User: The target is an M10 family metallopeptidase C-terminal domain-containing protein from unclassified Arsenophonus.

Target sequence: MRTGPVERNIFVYLSFEDSKSSAPDRIMDFQTGEDKIDLSCLNKILYDNYSGQHILNFVNDFDRKPGEMKIIYDPVSHWSRLLINTNNDDISDFAIDIYGYVNKFTDFILNQ

Starting nanobody, numbered sequentially: EVQLVESGGGLVQAGGSLRLSCVASGISISYAWMAWYRQPPGNERDWVATIISDGTRYADSVKGRFTVSRDNAKNTLYLQMNSLEPEDTATYYCWDYENGIWGQGTLVTVSS

Co-folded model of the target and the binder:
């Protein structure tokens, strides 16, 4: 019987300081459809900080709203980057570099 | 508002070297996710190299001869091209994955 990592990994982020865009955290073994990125604590921090006016949500383009997220995948290099804008500018200040494809519809935990 | 400007192209003999520059404005080059592409005369753009944070990847045709790097103080991405071959003749472009922006290109001609 193979002994190794759990079949599903959950990568948990507890603070926006855990993976600043100036020094992004790197996930090297992401398995789309099985692994999850848990942003639920970040979502609550955002909600509380903006009096319930902002939550994490995927967008096509940043529009100066806290909580906007983008996930970009390049099949040539096999990297993805998750970007989150945590303030009122167009520049993300939280990022995660992920080796592999990440499905924005299934691979994130935003609540709980 | 994001702009990329390439320079450093020119005519060089086979076996020679060139260093291309891509000066960025409107974004920080630190930990940026960027690439070099090239377009040989009469052909489509081909991927050359990618940099994501401090990670790099290269097309097989340029591995060991080309090196991508950045200078954060000058907000500039570099492509050091060594052991140039006539097949390296192309217009070279820098690309920013996050904003989807190309530079204007710089022409490299390698003579035999």
């Amino acid at each position: 019987m193979r002994t190794g990592p759990v079949e599903r990994n959950i990568f948990v982020y507890l603070s926006f300081e855990d993976s600043k865009s100036s020094a992004p955290d790197r996930i090297m073994d992401f398995q789309t459809g099985e692994d999850k990125i848990d942003l639920s604590c970040l979502n609550k921090i955002l909600y509380d900080n903006y009096s319930g006016q902002h939550i994490l949500n995927f967008v096509n383009d940043f529009d100066r709203k806290p909580g906007e997220m983008k996930i970009i995948y390049d099949p040539v290099s096999h990297w993805s980057r998750l970007l989150i804008n945590t303030n009122n500018d167009d520049i993300s200040d939280f990022a995660i570099d992920i080796y592999g494809y990440v499905n924005k519809f299934t691979d994130f935990i935003l609540n709980q | 508002e994001v702009q990329l400007v390439e320079s450093g192209g020119g005519l060089v003999q086979a076996g020679g070297s060139l260093r291309l520059s891509c000066v960025a404005s409107g974004i920080s080059i630190s930990y940026a996710w960027m690439a070099w592409y090239r377009q040989p005369p009469g052909n489509e753009r081909d991927w050359v190299a990618t940099i994501i944070s401090d990670g790099t990847r290269y097309a097989d045709s340029v591995k060991g001869r080309f090196t991508v790097s950045r200078d954060n103080a000058k907000n500039t991405l570099y492509l050091q091209m060594n052991s140039l071959e006539p097949e390296d003749t192309a217009t070279y472009y820098c690309w920013d994955y996050e904003n989807g922006i190309w530079g204007q290109g710089t022409l490299v001609t390698v003579s035999s």

Advisor: All structures and binding outcomes here are computed predictions, not measurements.

User: The first trial combines W33M, I52R, D54N and Y97K. Binder W33 lies against target I72, Y73, D74 and W79 through R81, and I52 against target W79 and D97. Binder D54 forms a salt bridge with target R26, and Y97 hydrogen-bonds to target D74. Is the set predicted to be beneficial?

Advisor: No, it is predicted to be highly detrimental, so the starting sequence remains the working design. No reliable binding pose emerges. Two aromatic rings and a salt bridge go at once, and the cause cannot be narrowed to one mutation.

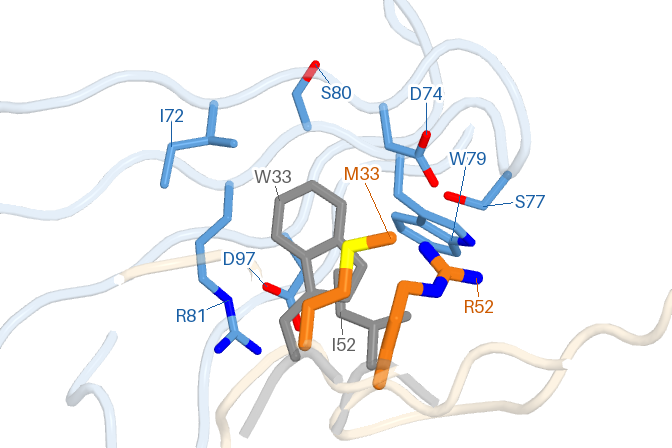
W33M and I52R overlaid on the earlier pose near target D74, W79, R81 and D97, with old side chains gray, new ones orange and target residues blue. Only one of the repeated predictions is pictured each time, with dashes for its possible hydrogen bonds; some don't hold up in repeat predictions, and the text doesn't count them.

User: Would Y97T alone, replacing the CDR3 tyrosine that packs and hydrogen-bonds with target D74, be preferred?

Advisor: Yes, it is predicted to bind better and becomes the working design. The threonine only grazes target I72 and D74. The tyrosine's hydrogen bond seems dispensable, though the contacts don't explain the gain.

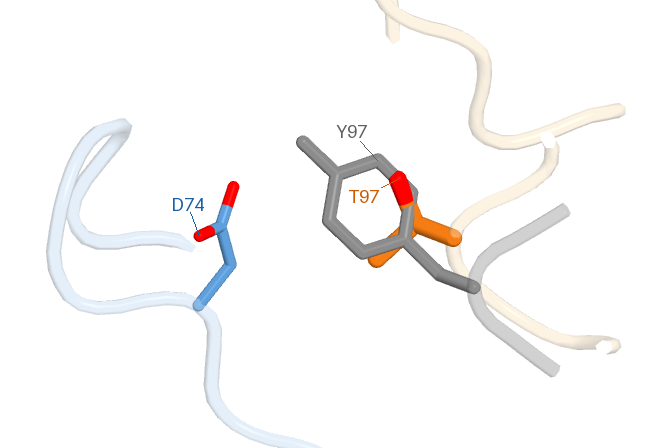
Y97T beside target D74.

User: Say whether I52L raises predicted binding. This CDR2 isoleucine rests on target W79 and D97.

Advisor: It doesn't; it lowers it sharply, with no dependable pose. Leucine is the same size but branches differently, and there are no contacts to explain so large an effect.

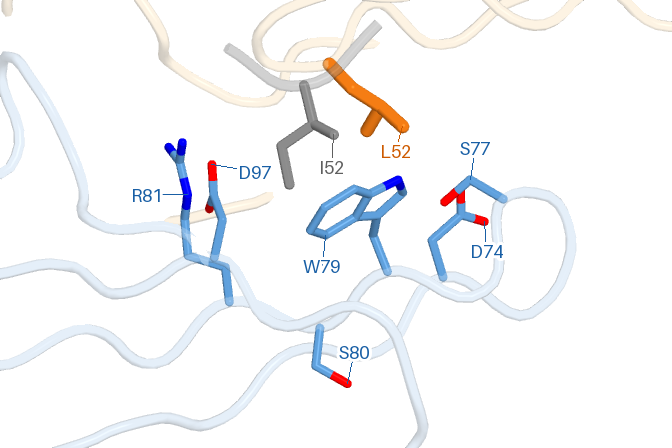
I52L near target W79, R81 and D97.

User: Next come W33F, E98D, N99R and G100E. Binder W33 spans target I72, D74 and W79 through R81, while E98 touches target I72 and L83 and pairs with R81. Binder N99 and G100 make no lasting contact. Does this variant at least match the working design?

Advisor: No, it is predicted to fall far short. Binder F33 retains target D74, W79 and R81, while D98 keeps the salt bridge but loses I72 and L83. The new charges at 99 and 100 find no steady partner. Reduced packing or an altered CDR3 could be responsible.

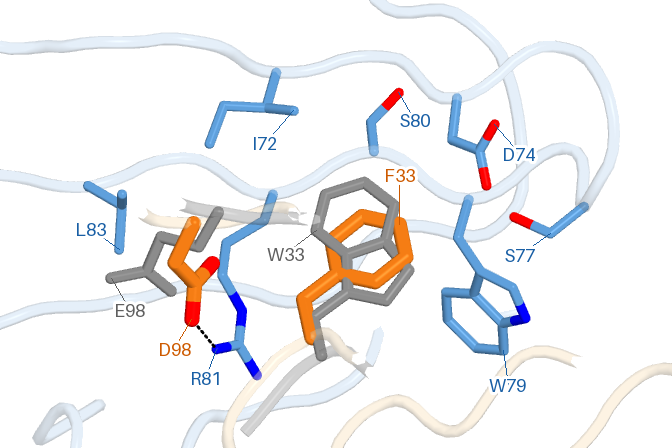
W33F and E98D near target I72, W79, R81 and L83.

User: Can I52Y, D54E, R57F and E98F together be regarded as beneficial? Binder I52 sits on target W79 and D97, R57 hydrogen-bonds to target Y99, and D54 and E98 pair with target R26 and R81, respectively.

Advisor: No, the prediction is much worse and gives no trustworthy pose. Three new rings may crowd a largely polar surface, but their effects cannot be separated.

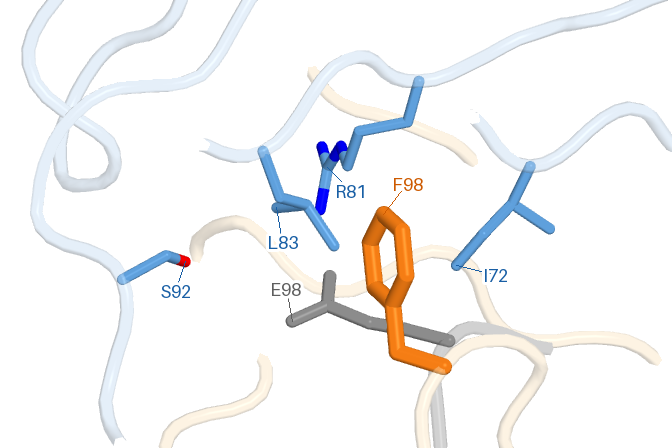
E98F overlaid on the earlier pose near target I72, R81 and L83.

User: Would W33F by itself be preferred? The CDR1 tryptophan covers target I72, D74, W79, S80 and R81.

Advisor: No; neither is predicted to bind better, so tryptophan stays. Phenylalanine still meets target D74, W79 and R81, although binder D54 loses its salt bridge to target R26. The smaller ring appears sufficient, suggesting that the earlier loss with W33F involved the accompanying CDR3 mutations.

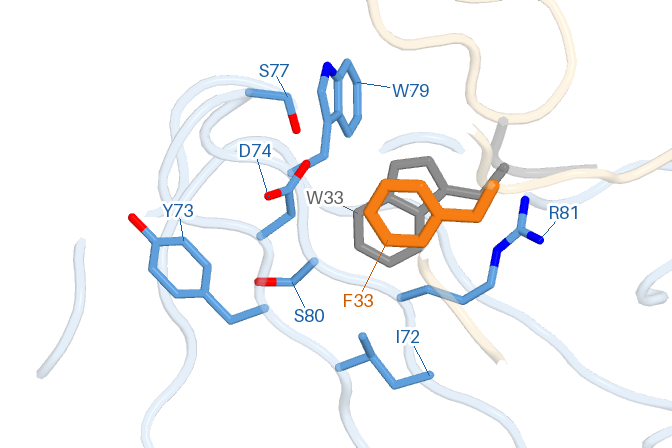
W33F near target I72, D74, W79 and R81.

User: Say whether T50N, at the CDR2 threonine touching target S77, raises predicted binding.

Advisor: It doesn't; it lowers it greatly, and no convincing pose is found. The longer, more polar amide may fit poorly against this target loop.

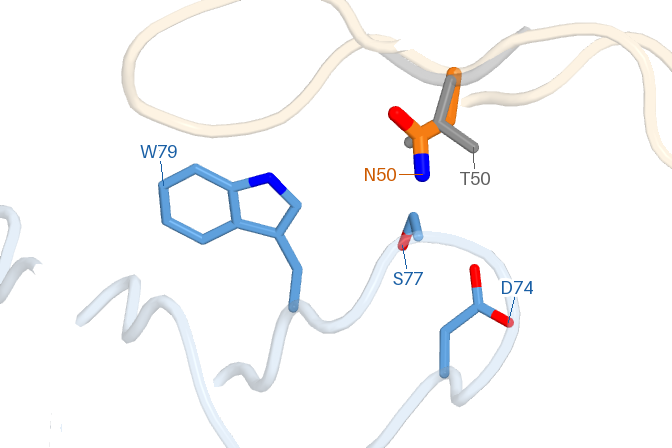
T50N overlaid on the earlier pose near target D74, S77 and W79.

User: I need something at least as good as the working design. Does S53N clear that bar? This CDR2 serine hydrogen-bonds to target R81 and D97.

Advisor: No, it falls short in the prediction. Asparagine merely brushes target P24, R26, R81 and D97, and both hydrogen bonds disappear. A small hydroxyl, able to donate and accept, probably fits between those opposite charges better than an amide.

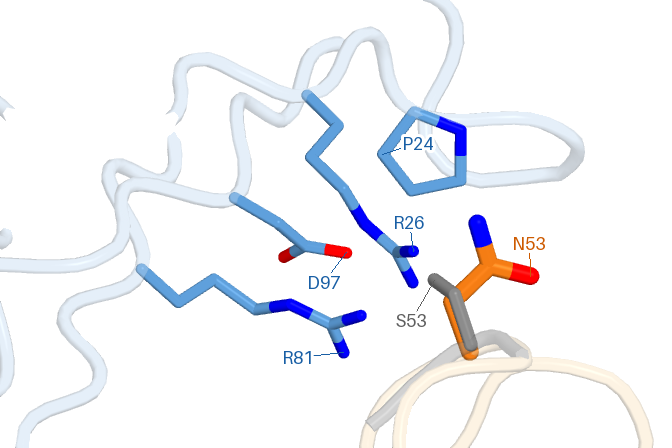
S53N among target P24, R26, R81 and D97.

User: Are Y31N, W33F, G55R and E98Q jointly beneficial? Binder Y31 rests on target S22 and P24, with a backbone hydrogen bond to R81, and W33 covers the patch around target W79. Binder G55 grazes target R26, and E98 touches target I72 and L83 and pairs with R81.

Advisor: Yes, they are predicted to be beneficial, and all four enter the working design. Binder N31 adds a hydrogen bond to the target S22 backbone, and F33 meets target D74, W79 and R81. Binder R55 lies on target W79 and R26, despite sharing the latter's charge. Binder Q98 hydrogen-bonds to target R81 and still touches L83. The added contacts may help, but no single mutation can take the credit.

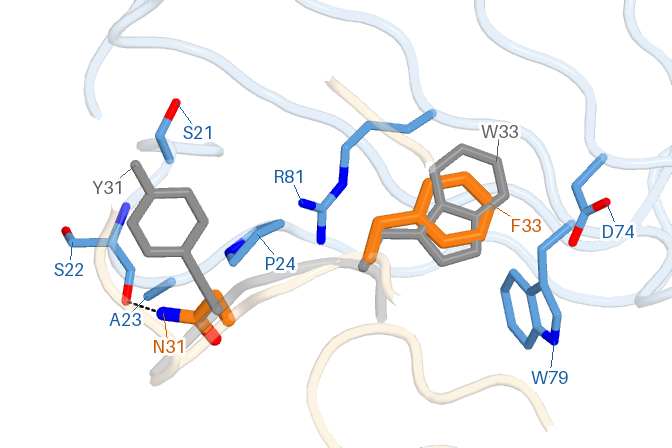
W33F and Y31N near target S22, P24, W79 and R81.

User: Would N31Y, R57K, T97Y and Q98E together be preferred? Binder N31 hydrogen-bonds to the target S22 backbone, R57 to target S77 and Y99, and Q98 to target R81. Binder T97 touches target D74.

Advisor: No; predicted binding is about equal, and the working design stands. Binder Y31 packs on target S22 through P24 without that S22 bond, and K57 only packs on target S77. Meanwhile, binder Y97 and T50 hydrogen-bond to target D74, and E98 restores the salt bridge to target R81. Gains and losses may cancel.

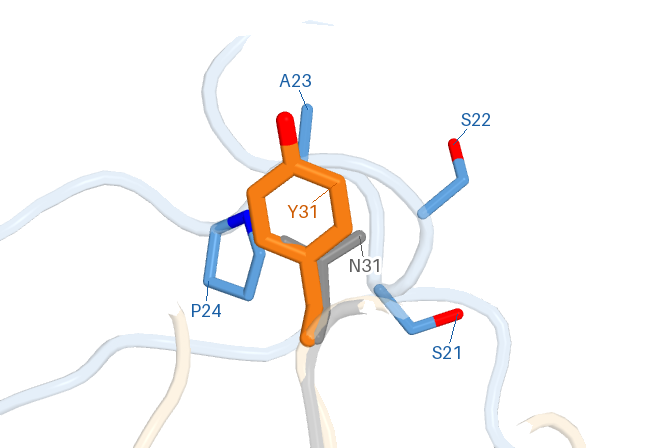
N31Y beside target S21, S22, A23 and P24.

User: Say whether S53H, replacing the serine that links target R81 and D97, raises predicted binding.

Advisor: It doesn't; it lowers it steeply, leaving no reliable pose. Along with the asparagine result, this suggests little room for anything larger than serine.

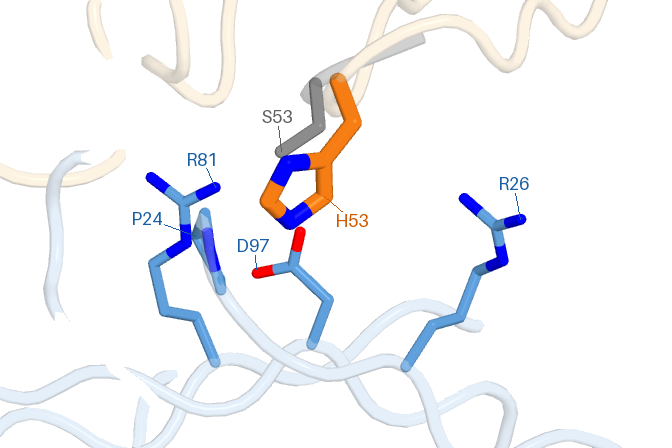
S53H overlaid on the earlier pose near target R26, R81 and D97.

User: Does T50Y, at the threonine against target S77, at least equal the working design?

Advisor: No, the prediction falls far short, without a credible pose. Both larger replacements fare badly, so this spot is probably tight.

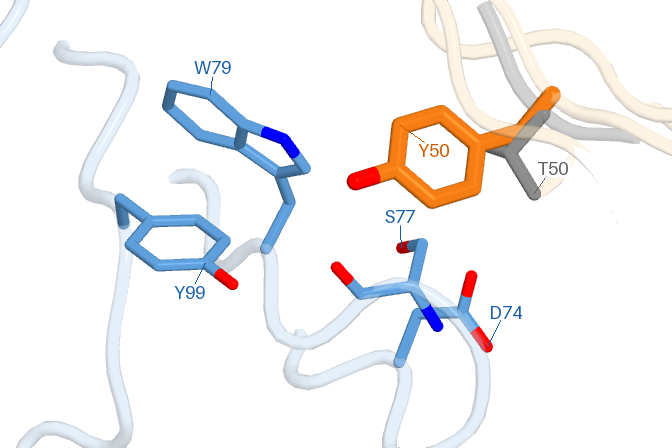
T50Y overlaid on the earlier pose near target D74, S77 and W79.

User: Is I52G beneficial? It removes the side chain that meets target W79 and D97.

Advisor: No, it is predicted to be strongly detrimental, and no settled pose results. Glycine likely leaves a gap beside target W79 and loosens CDR2.

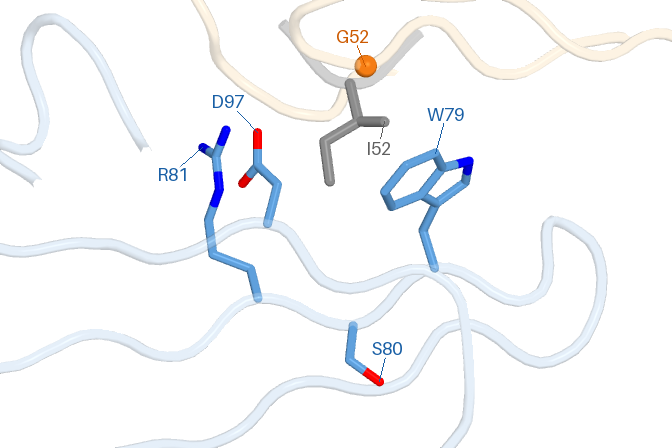
I52G overlaid on the earlier pose near target W79 and D97.

User: Would I52L be preferred in the current working design, where isoleucine still contacts target W79 and D97?

Advisor: Yes, here it is predicted to bind better, and it is kept. Leucine retains both contacts and adds packing and a backbone hydrogen bond with target Y99. Binder T50 gains a hydrogen bond to target D74, and R55 leaves the like-charged target R26, though R57 loses its bond to target Y99. The same mutation fared very badly before Y31N, W33F, G55R and E98Q, so its benefit apparently depends on that background.

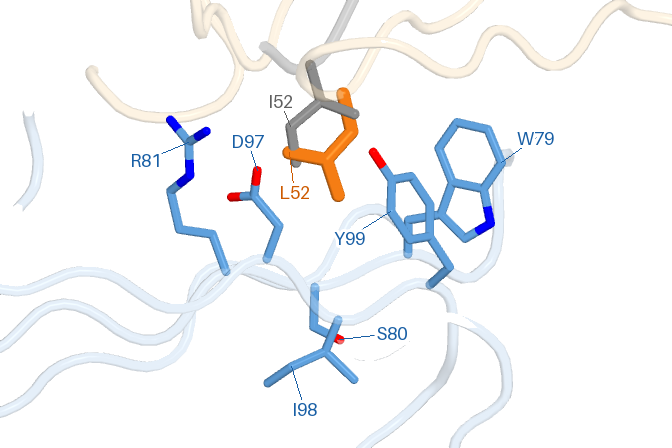
I52L near target W79, D97 and Y99.

User: Say whether N99H raises predicted binding. This CDR3 asparagine has no steady contact with the target.

Advisor: It doesn't; it lowers it drastically, and the pose becomes uncertain. Contacts offer no explanation, though an effect on CDR3 shape is possible.

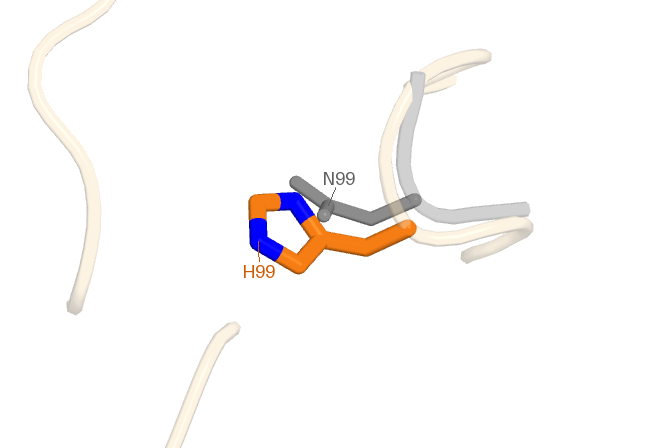
N99H overlaid on the earlier pose, with no target residue close enough to draw.

User: Do F33M, L52W, R55G and T56P together match the working design? Binder F33 covers target I72, D74 and W79 through R81, and L52 meets target W79, D97 and Y99. Binder R55 lies on target M28, W79 and Y99, and T56 grazes target W79.

Advisor: No, they fall far short, and the predicted pose changes. Binder M33 lands on target Y47 and I55, W52 and G55 also sit by target Y47, and P56 makes no steady contact. Changing everything at once around target W79 plausibly undoes the original fit.

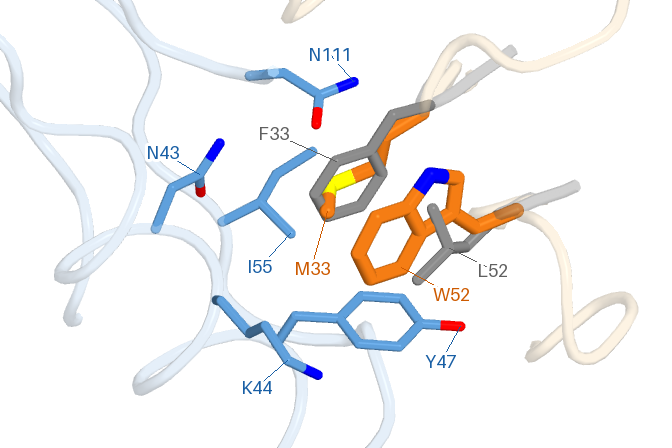
F33M and L52W near target Y47 and I55, with the old binder overlaid on the new pose.

User: Is F33Y beneficial? It adds a hydroxyl to the ring covering target I72, D74 and W79 through R81.

Advisor: No, it is predicted to be very detrimental, with no dependable pose. Tryptophan is tolerated in earlier designs, so bulk alone is an unlikely cause. The hydroxyl may be buried without a partner.

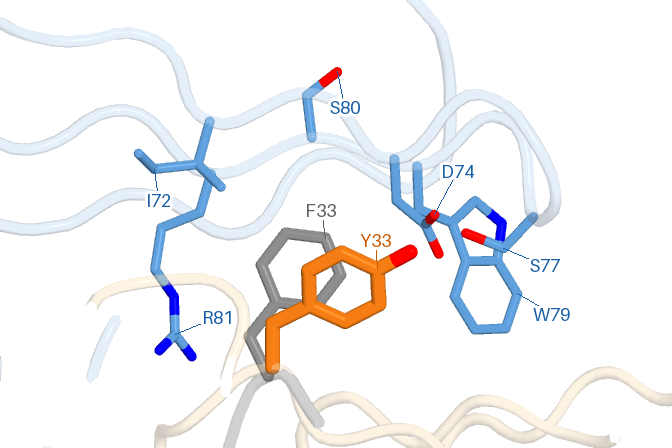
F33Y overlaid on the earlier pose near target I72, D74, W79 and R81.

User: Would N31Q be preferred? This CDR1 asparagine touches target P24 and hydrogen-bonds to the target S22 backbone, while its own backbone bonds to target R81.

Advisor: No; neither is predicted to bind better, so asparagine stays. Glutamine keeps the target P24 and R81 contacts but loses the S22 bond, which therefore seems to matter little.

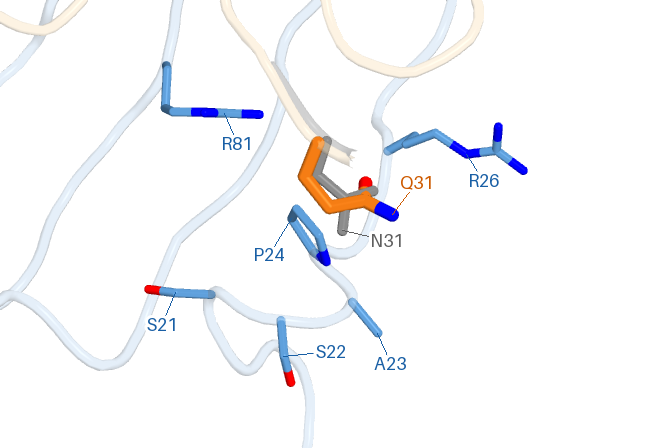
N31Q near target S22, P24 and R81.

User: Which design is best overall?

Advisor: The one carrying Y31N, W33F, I52L, G55R, Y97T and E98Q. It has a confidently modelled interface and is predicted to bind far better than the start.

Its sequence is: EVQLVESGGGLVQAGGSLRLSCVASGISISNAFMAWYRQPPGNERDWVATILSDRTRYADSVKGRFTVSRDNAKNTLYLQMNSLEPEDTATYYCWDTQNGIWGQGTLVTVSS

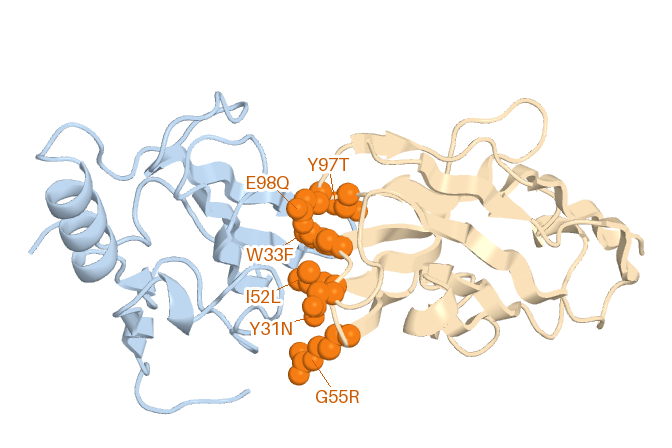
The final complex, with the target pale blue, the binder pale orange and side chains that differ from the start as orange spheres.

User: What does this target want from a binder?

Advisor: The predictions favor close packing around target W79, flanked by polar contacts. Binder position 33 suits phenylalanine or tryptophan. Position 52 suits a branched aliphatic residue, with leucine ahead only in the later background. Small hydroxyl side chains are favored at binder T50, against target D74 and S77, and at S53, between target R81 and D97.

Around that core, binder D54 pairs with target R26, R55 covers target M28, W79 and Y99, and W47 and R57 meet the target loop at S77, though none of these is tested alone. Binder position 31 accepts asparagine or glutamine, 97 can shrink to threonine, and 98 reaches target R81 and L83 as either glutamine or glutamate.

The predictions disfavor larger side chains at binder 50 and 53, glycine at 52, tyrosine at 33, and histidine at 99, even though that last position makes no steady contact.